Engineer: The site on our target, an IRF tryptophan pentad repeat domain-containing protein, mixes hydrophobic side chains with amides, charges and exposed loop backbone. A binder has to cover the greasy parts without stranding the polar ones. Ours is a nanobody, numbered sequentially along the chain rather than by an antibody scheme.

The target is: MPVSRMRMRPWLEKMIDSNAITGLNWVDKDKTMFSIPWKHAARHGWEMEKDACLFKKWAIHTGKYVEGQTSDPKTWKANFRCAMNSLPDIEEVKDKSINKGHQAMRVFRMLPATPKSRGEKTDRK

The starting binder is: QVQLQESGGGLVQPGSSLRLSCAASGFTFSDYWMHWVRQAPGKGPEWVSSIHQVGLFTNYATSVKGRFSISRDNPSKTLYLQMNSLRPEDSAVYYCARGLNFGLSYDPSSLPYRGQGTQVTVSS

The predicted pose of the binder on its target:
Amino acid sequence: MPVSRMRMRPWLEKMIDSNAITGLNWVDKDKTMFSIPWKHAARHGWEMEKDACLFKKWAIHTGKYVEGQTSDPKTWKANFRCAMNSLPDIEEVKDKSINKGHQAMRVFRMLPATPKSRGEKTDRK
Amino acid sequence: QVQLQESGGGLVQPGSSLRLSCAASGFTFSDYWMHWVRQAPGKGPEWVSSIHQVGLFTNYATSVKGRFSISRDNPSKTLYLQMNSLRPEDSAVYYCARGLNFGLSYDPSSLPYRGQGTQVTVSS
């Protein structure tokens, strides 16, 4: 059988709950919204280990990057963005996102999870 | 290394206002949620308020919501607590805190004291 990977939503919840990634945090006590750092790589003060950390971890988790390969933070971020955009139960809160500057970050709302996003089967057993 | 210095406390009458300040050094201030915790004589620590890294979100304990306002100035590495409509039950030593992790925390055990705190006493 192929190796079962955690689906993006439960994986992301684990990453946010850890509080170990700078700028990736729940922003409310009910865990309904979170922030992600989103600084552009060309921006002054951008640091790979800080600003690309989340996207790199996603690339490793999905098998698209192995430690020791050439770093590609632009591709890591693009693949992360595409995966996020495909989720039906996470949506951006654009009026609370900071789109420019050295403090650029995006804010997202966690809607009630669907069975697919939780990694649950929807078939009857 | 991590240093936090609280100031702005005092003895005031009920209904008064005070503004607390916290000067931070020894870490990248803008990377962390910052917090206020208070401790009254004979009581355990009580989480009061927290503020997001760039000030976009604030959280308050029910006992202070609507009366207290947390803010920060990242260029000056300073955290503030504006306290309005003070009550005798607000009397405590107030500490600012950086959590053990980067994010929001409301558990005082993860918000260790770093400074001496500042005493607020509300008495008629």

Analyst: All structures and binding effects here are computed predictions, not measurements.

Engineer: If the first trial makes p.Gln53Asp, p.Phe57Leu and p.Phe102Leu in the binder, what would you anticipate?

Analyst: A large predicted decline, so the start remains our working design. Originally, binder Gln53 hydrogen-bonds to target Asn25, while binder Phe57 and Phe102 rest on separate patches. The variant cannot be placed reliably, and no single change can be blamed.

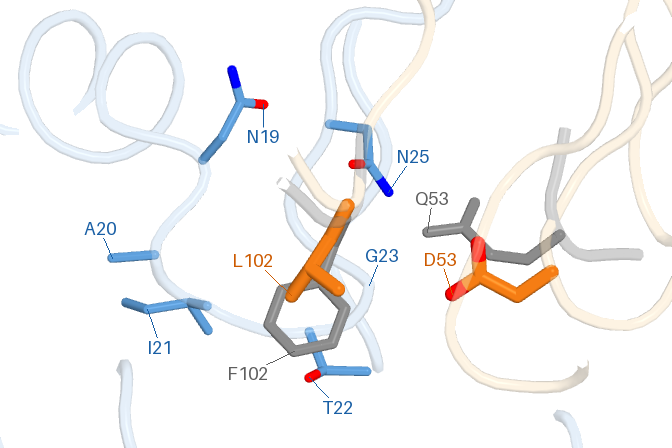
The p.Phe102Leu and p.Gln53Asp changes near target Asn19, Thr22 and Asn25, with old side chains gray, new ones orange and target residues blue. The close-ups each come from a single predicted structure, whose polar contacts are dashed; the text goes by what most predictions agree on, which may be fewer bonds.

Engineer: Predict the effect of p.Asn101His on complex formation.

Analyst: It is predicted to be essentially unaffected, and the change is dropped. Histidine lies against target Asn19, as this CDR3 asparagine does. Neighbouring binder Phe102 loses its backbone hydrogen bond to that residue, at no evident cost.

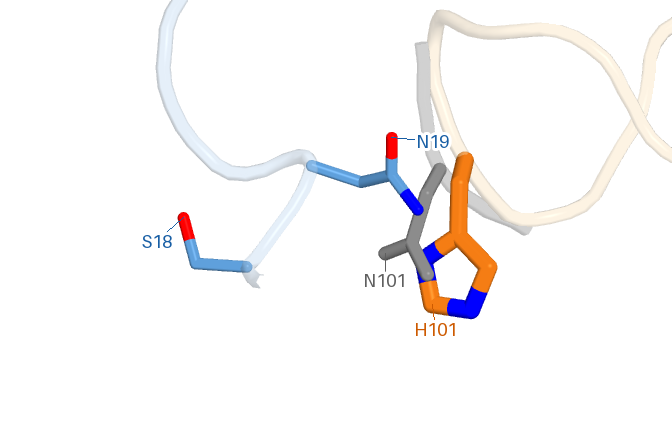
The p.Asn101His change beside target Ser18 and Asn19.

Engineer: Does a variant with p.Leu56Ile, p.Phe102Gly and p.Leu104Gly gain or lose affinity?

Analyst: Neither; predicted affinity is about level, so the working design stands. Binder position 56 still meets target Ile98 and Met105, but the glycines give up CDR3's packing on target Ala20, Thr22, Val27 and Asp28. Binder Trp33 and Gln53 also release target Asn25, while binder Asn101 gains a hydrogen bond to the target's Asn19 backbone. These contacts don't explain why so much loss is tolerated.

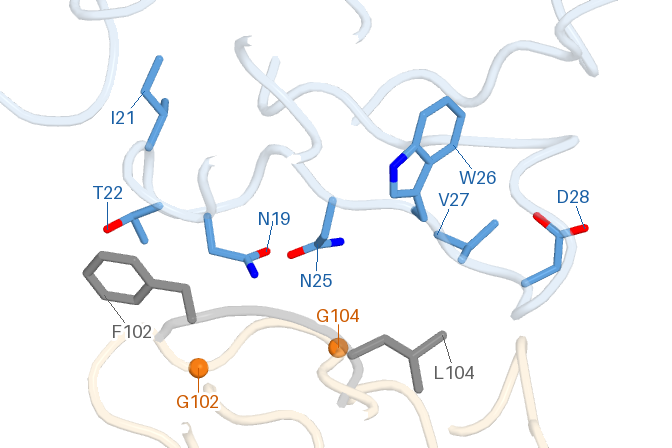
The p.Leu104Gly and p.Phe102Gly changes with target Asn19, Thr22, Val27 and Asp28.

Engineer: How does p.Gln53Asn alter the interaction?

Analyst: It leaves the modelled interaction about as strong, and is not kept. The shorter CDR2 amide loses the hydrogen bond to target Asn25 and finds no lasting partner, suggesting that this bond alone is worth little.

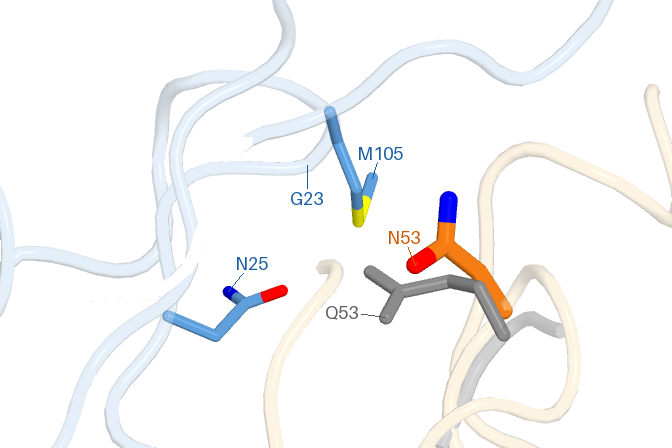
The p.Gln53Asn change near target Gly23, Asn25 and Met105.

Engineer: What would you anticipate from p.Val54Leu, p.Phe57Ile and p.Gly103His together?

Analyst: A steep decline in predicted binding, so none is carried forward. In the working design, Val54 sits against target Gln103 and Met105, Phe57 covers target Val27, Lys96 and Val107, and Gly103 grazes target Asn19 and Asn25. Added bulk or the missing ring could spoil the fit, but there is no dependable bound structure to show which.

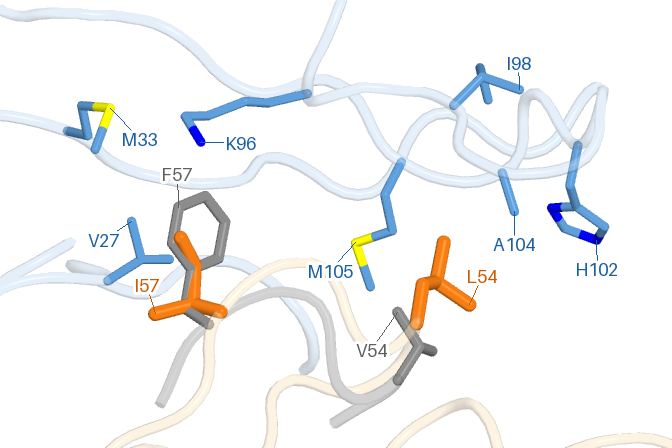
The p.Phe57Ile and p.Val54Leu changes among target Val27, Lys96, Ile98 and Met105.

Engineer: Predict what p.Trp33Lys does to complex formation.

Analyst: Complex formation is predicted to be disfavoured, so tryptophan stays. Its ring, in CDR1, lies across target Asn25 and Val27. A flexible, charged lysine probably cannot replace that broad face, though the variant's placement is too uncertain to assign contacts.

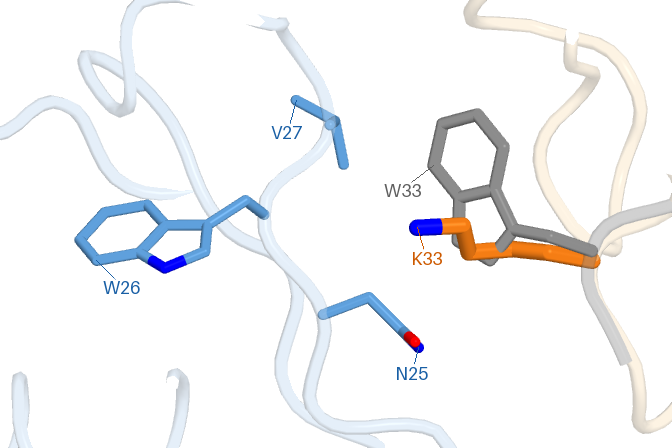
The p.Trp33Lys change beside target Asn25, Trp26 and Val27.

Engineer: Tell me whether p.Asn101Tyr gains or loses affinity.

Analyst: Neither, by the prediction, and asparagine stays. Tyrosine leans on the same target residue, Asn19, and its larger ring picks up no further partner.

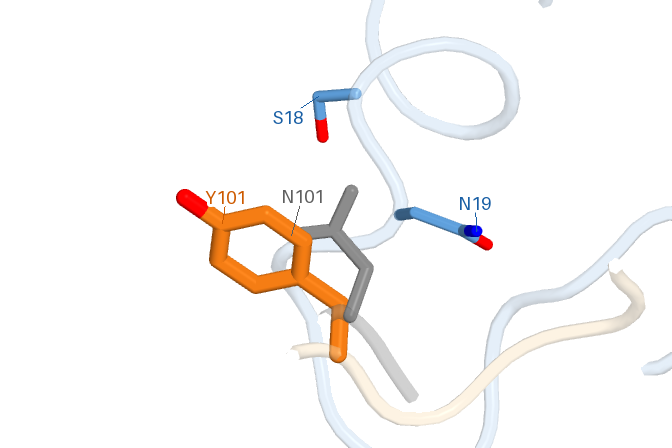
The p.Asn101Tyr change next to target Ser18 and Asn19.

Engineer: State how p.Phe57Leu alone alters the interaction.

Analyst: The predicted interaction is diminished, so we keep phenylalanine. In CDR2, leucine still reaches target Val27, Lys96 and Val107, and adds Met105, but the binder settles differently. Its His52 and Leu100 gain hydrogen bonds to target Ser35 and Asn25 respectively, while its Phe102 loses the backbone bond to target Asn19 and contact with Thr22. I infer that the flat ring seats the whole binder in a way leucine cannot.

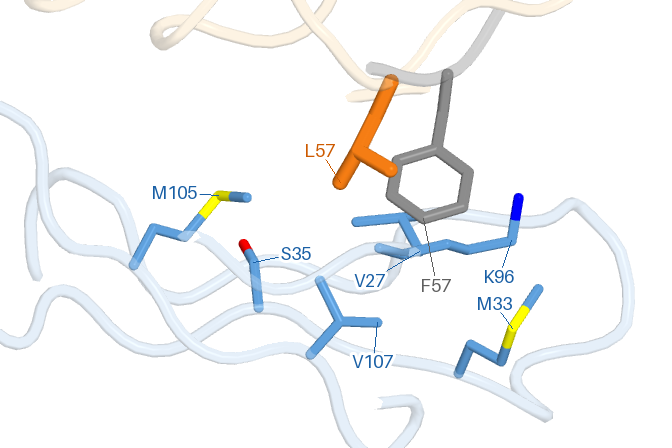
The p.Phe57Leu change among target Val27, Lys96, Met105 and Val107.

Engineer: If you tried p.Asn101Arg, what would you expect?

Analyst: Essentially no difference in predicted binding, so it is set aside. Arginine keeps the contact with target Asn19 and adds a hydrogen bond to the target's Ser18 backbone. That bond may only repay the cost of shedding water and ordering a long side chain.

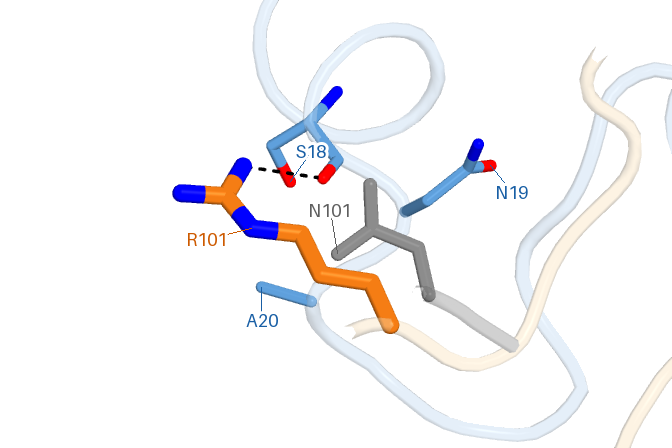
The p.Asn101Arg change with target Ser18, Asn19 and Ala20.

Engineer: What is the prediction for complex formation with p.Phe102Lys?

Analyst: It is predicted to be about as favourable, and the working design holds. Phenylalanine covers target Ala20 and Thr22 and bonds backbone to backbone with Asn19. Lysine trades all that for a hydrogen bond to target Thr22, apparently an even exchange.

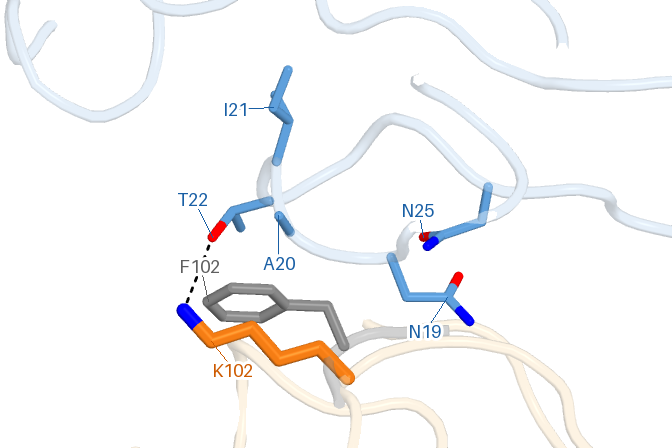
The p.Phe102Lys change near target Asn19, Ala20 and Thr22.

Engineer: Does p.Phe102Tyr gain or lose affinity?

Analyst: It gains predicted affinity and becomes the working design. Tyrosine preserves the backbone bond to target Asn19 and the packing on Ala20 and Thr22, and also reaches Ile21. Elsewhere, binder His52 gains a hydrogen bond to target Ser35. A ring with a polar tip plausibly suits this partly hydrophobic, partly polar loop.

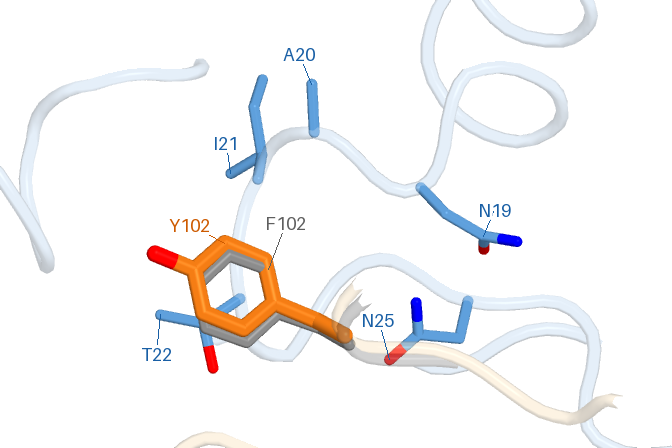
The p.Phe102Tyr change beside target Asn19, Ala20, Ile21 and Thr22.

Engineer: How does p.Leu56Ile alter the interaction now?

Analyst: The modelled interaction is enhanced, and Ile56 joins Tyr102 in the working design. In this background, leucine only brushes target Lys96, whereas isoleucine rests against target Ile98. Branching nearer the backbone may position its hydrophobic surface better. The earlier trial containing this change was neutral, but it also carried two glycine changes.

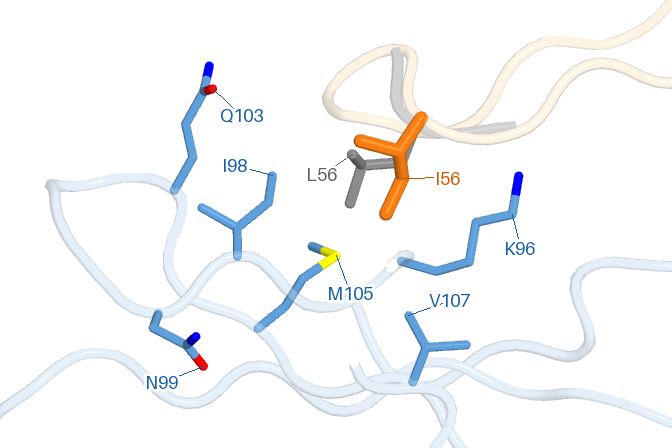
The p.Leu56Ile change near target Lys96, Ile98 and Met105.

Engineer: What would you anticipate from p.Phe57Glu, p.Leu104Ile and p.Tyr106Val?

Analyst: A large predicted decline, and all are discarded. Glutamate retains target Val27 but loses Lys96 and Val107. Binder position 104 lets go of target Val27 and Asp28, and position 106 loses both its packing and its hydrogen bond with target Lys29. The binder shifts, moving its His52 and Val54 off target Met105. A charge on the hydrophobic patch is a plausible cause, but this trial does not isolate it.

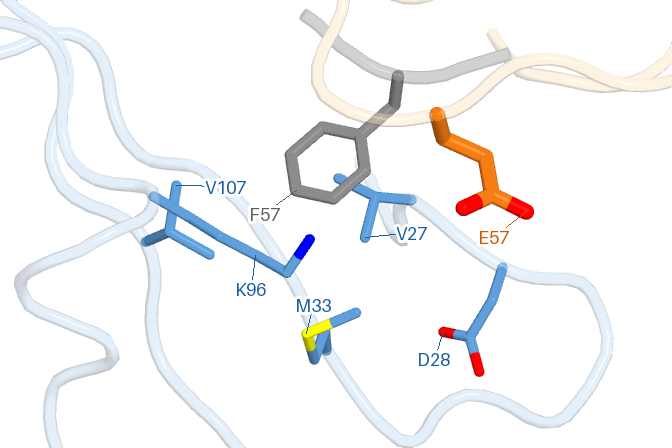
The p.Phe57Glu change among target Val27, Lys96 and Val107.

Engineer: Predict the effect of p.His52Asn, p.Val54Asn and p.Leu104Pro on complex formation.

Analyst: It is predicted to be strongly favoured, and all three enter the working design. Binder Asn52 loses histidine's bond to target Ser35 and only skims Met105. Binder Asn54 keeps valine's contacts with target Gln103 and Met105. Proline meets target Asn25 instead of Val27 and Asp28, and binder Tyr106 loses its bond to the target's Lys29 backbone. The contacts don't explain the gain. Proline may stiffen CDR3 usefully, but the credit belongs to the set.

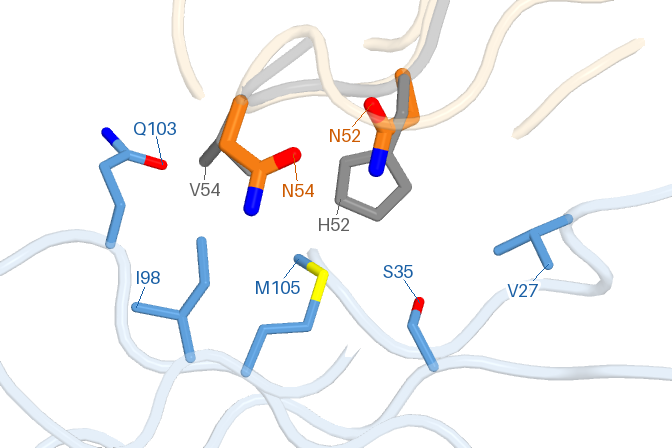
The p.Val54Asn and p.His52Asn changes with target Ser35, Gln103 and Met105.

Engineer: Tell me whether combining p.Asp31Ser, p.Gln53Asn and p.Tyr106Asn gains or loses affinity.

Analyst: It loses a great deal of predicted affinity and is rejected. Serine gives up aspartate's salt bridge to target Lys50 and its backbone hydrogen bond to Thr22. Binder position 53 loses its bond to target Asn25, and position 106 scarcely reaches target Lys29. Binder Trp47, Asn59 and Asn101 lose contacts too. Since p.Gln53Asn alone is neutral in an earlier background, I suspect the other changes or their combination.

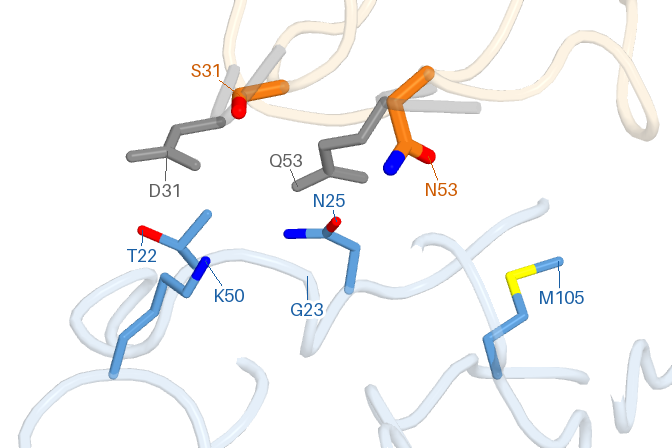
The p.Gln53Asn and p.Asp31Ser changes near target Thr22, Asn25 and Lys50.

Engineer: Which design is best overall?

Analyst: The one carrying p.His52Asn, p.Val54Asn, p.Leu56Ile, p.Phe102Tyr and p.Leu104Pro. It is predicted to bind far better than the start, with a confidently modelled interface.

Its sequence is: QVQLQESGGGLVQPGSSLRLSCAASGFTFSDYWMHWVRQAPGKGPEWVSSINQNGIFTNYATSVKGRFSISRDNPSKTLYLQMNSLRPEDSAVYYCARGLNYGPSYDPSSLPYRGQGTQVTVSS

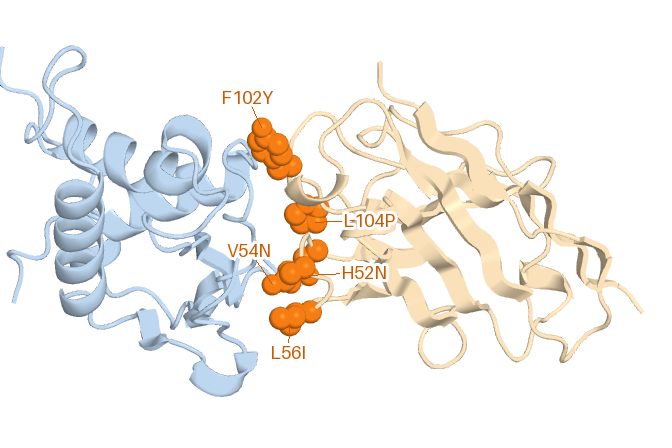
The whole final complex, with the target pale blue, the binder pale orange and side chains that differ from the start as orange spheres.

Engineer: What does this target want from a binder?

Analyst: The predictions favour aromatic faces at binder Trp33, over target Asn25 and Val27, and at binder Phe57, over target Val27, Lys96 and Val107. Single changes also support tyrosine at binder position 102, along the target loop from Asn19 to Thr22, and isoleucine at binder position 56, against target Ile98. Binder Asn52, Asn54 and Pro104 are favoured as a group.

Around these, the best model pairs binder Asp31 with target Lys50, sets binder Trp47 and Tyr106 against target Lys29, and bonds binder Asn59 to the target's Val27 backbone, though no trial isolates those roles.

In the binder, the predictions argue against lysine at 33, giving up the ring at 57, or trimming 31, 53 and 106 together. They offer no reward for larger side chains at 101, even with an extra hydrogen bond. They favour keeping the aromatic contacts seated and refining the fit around them.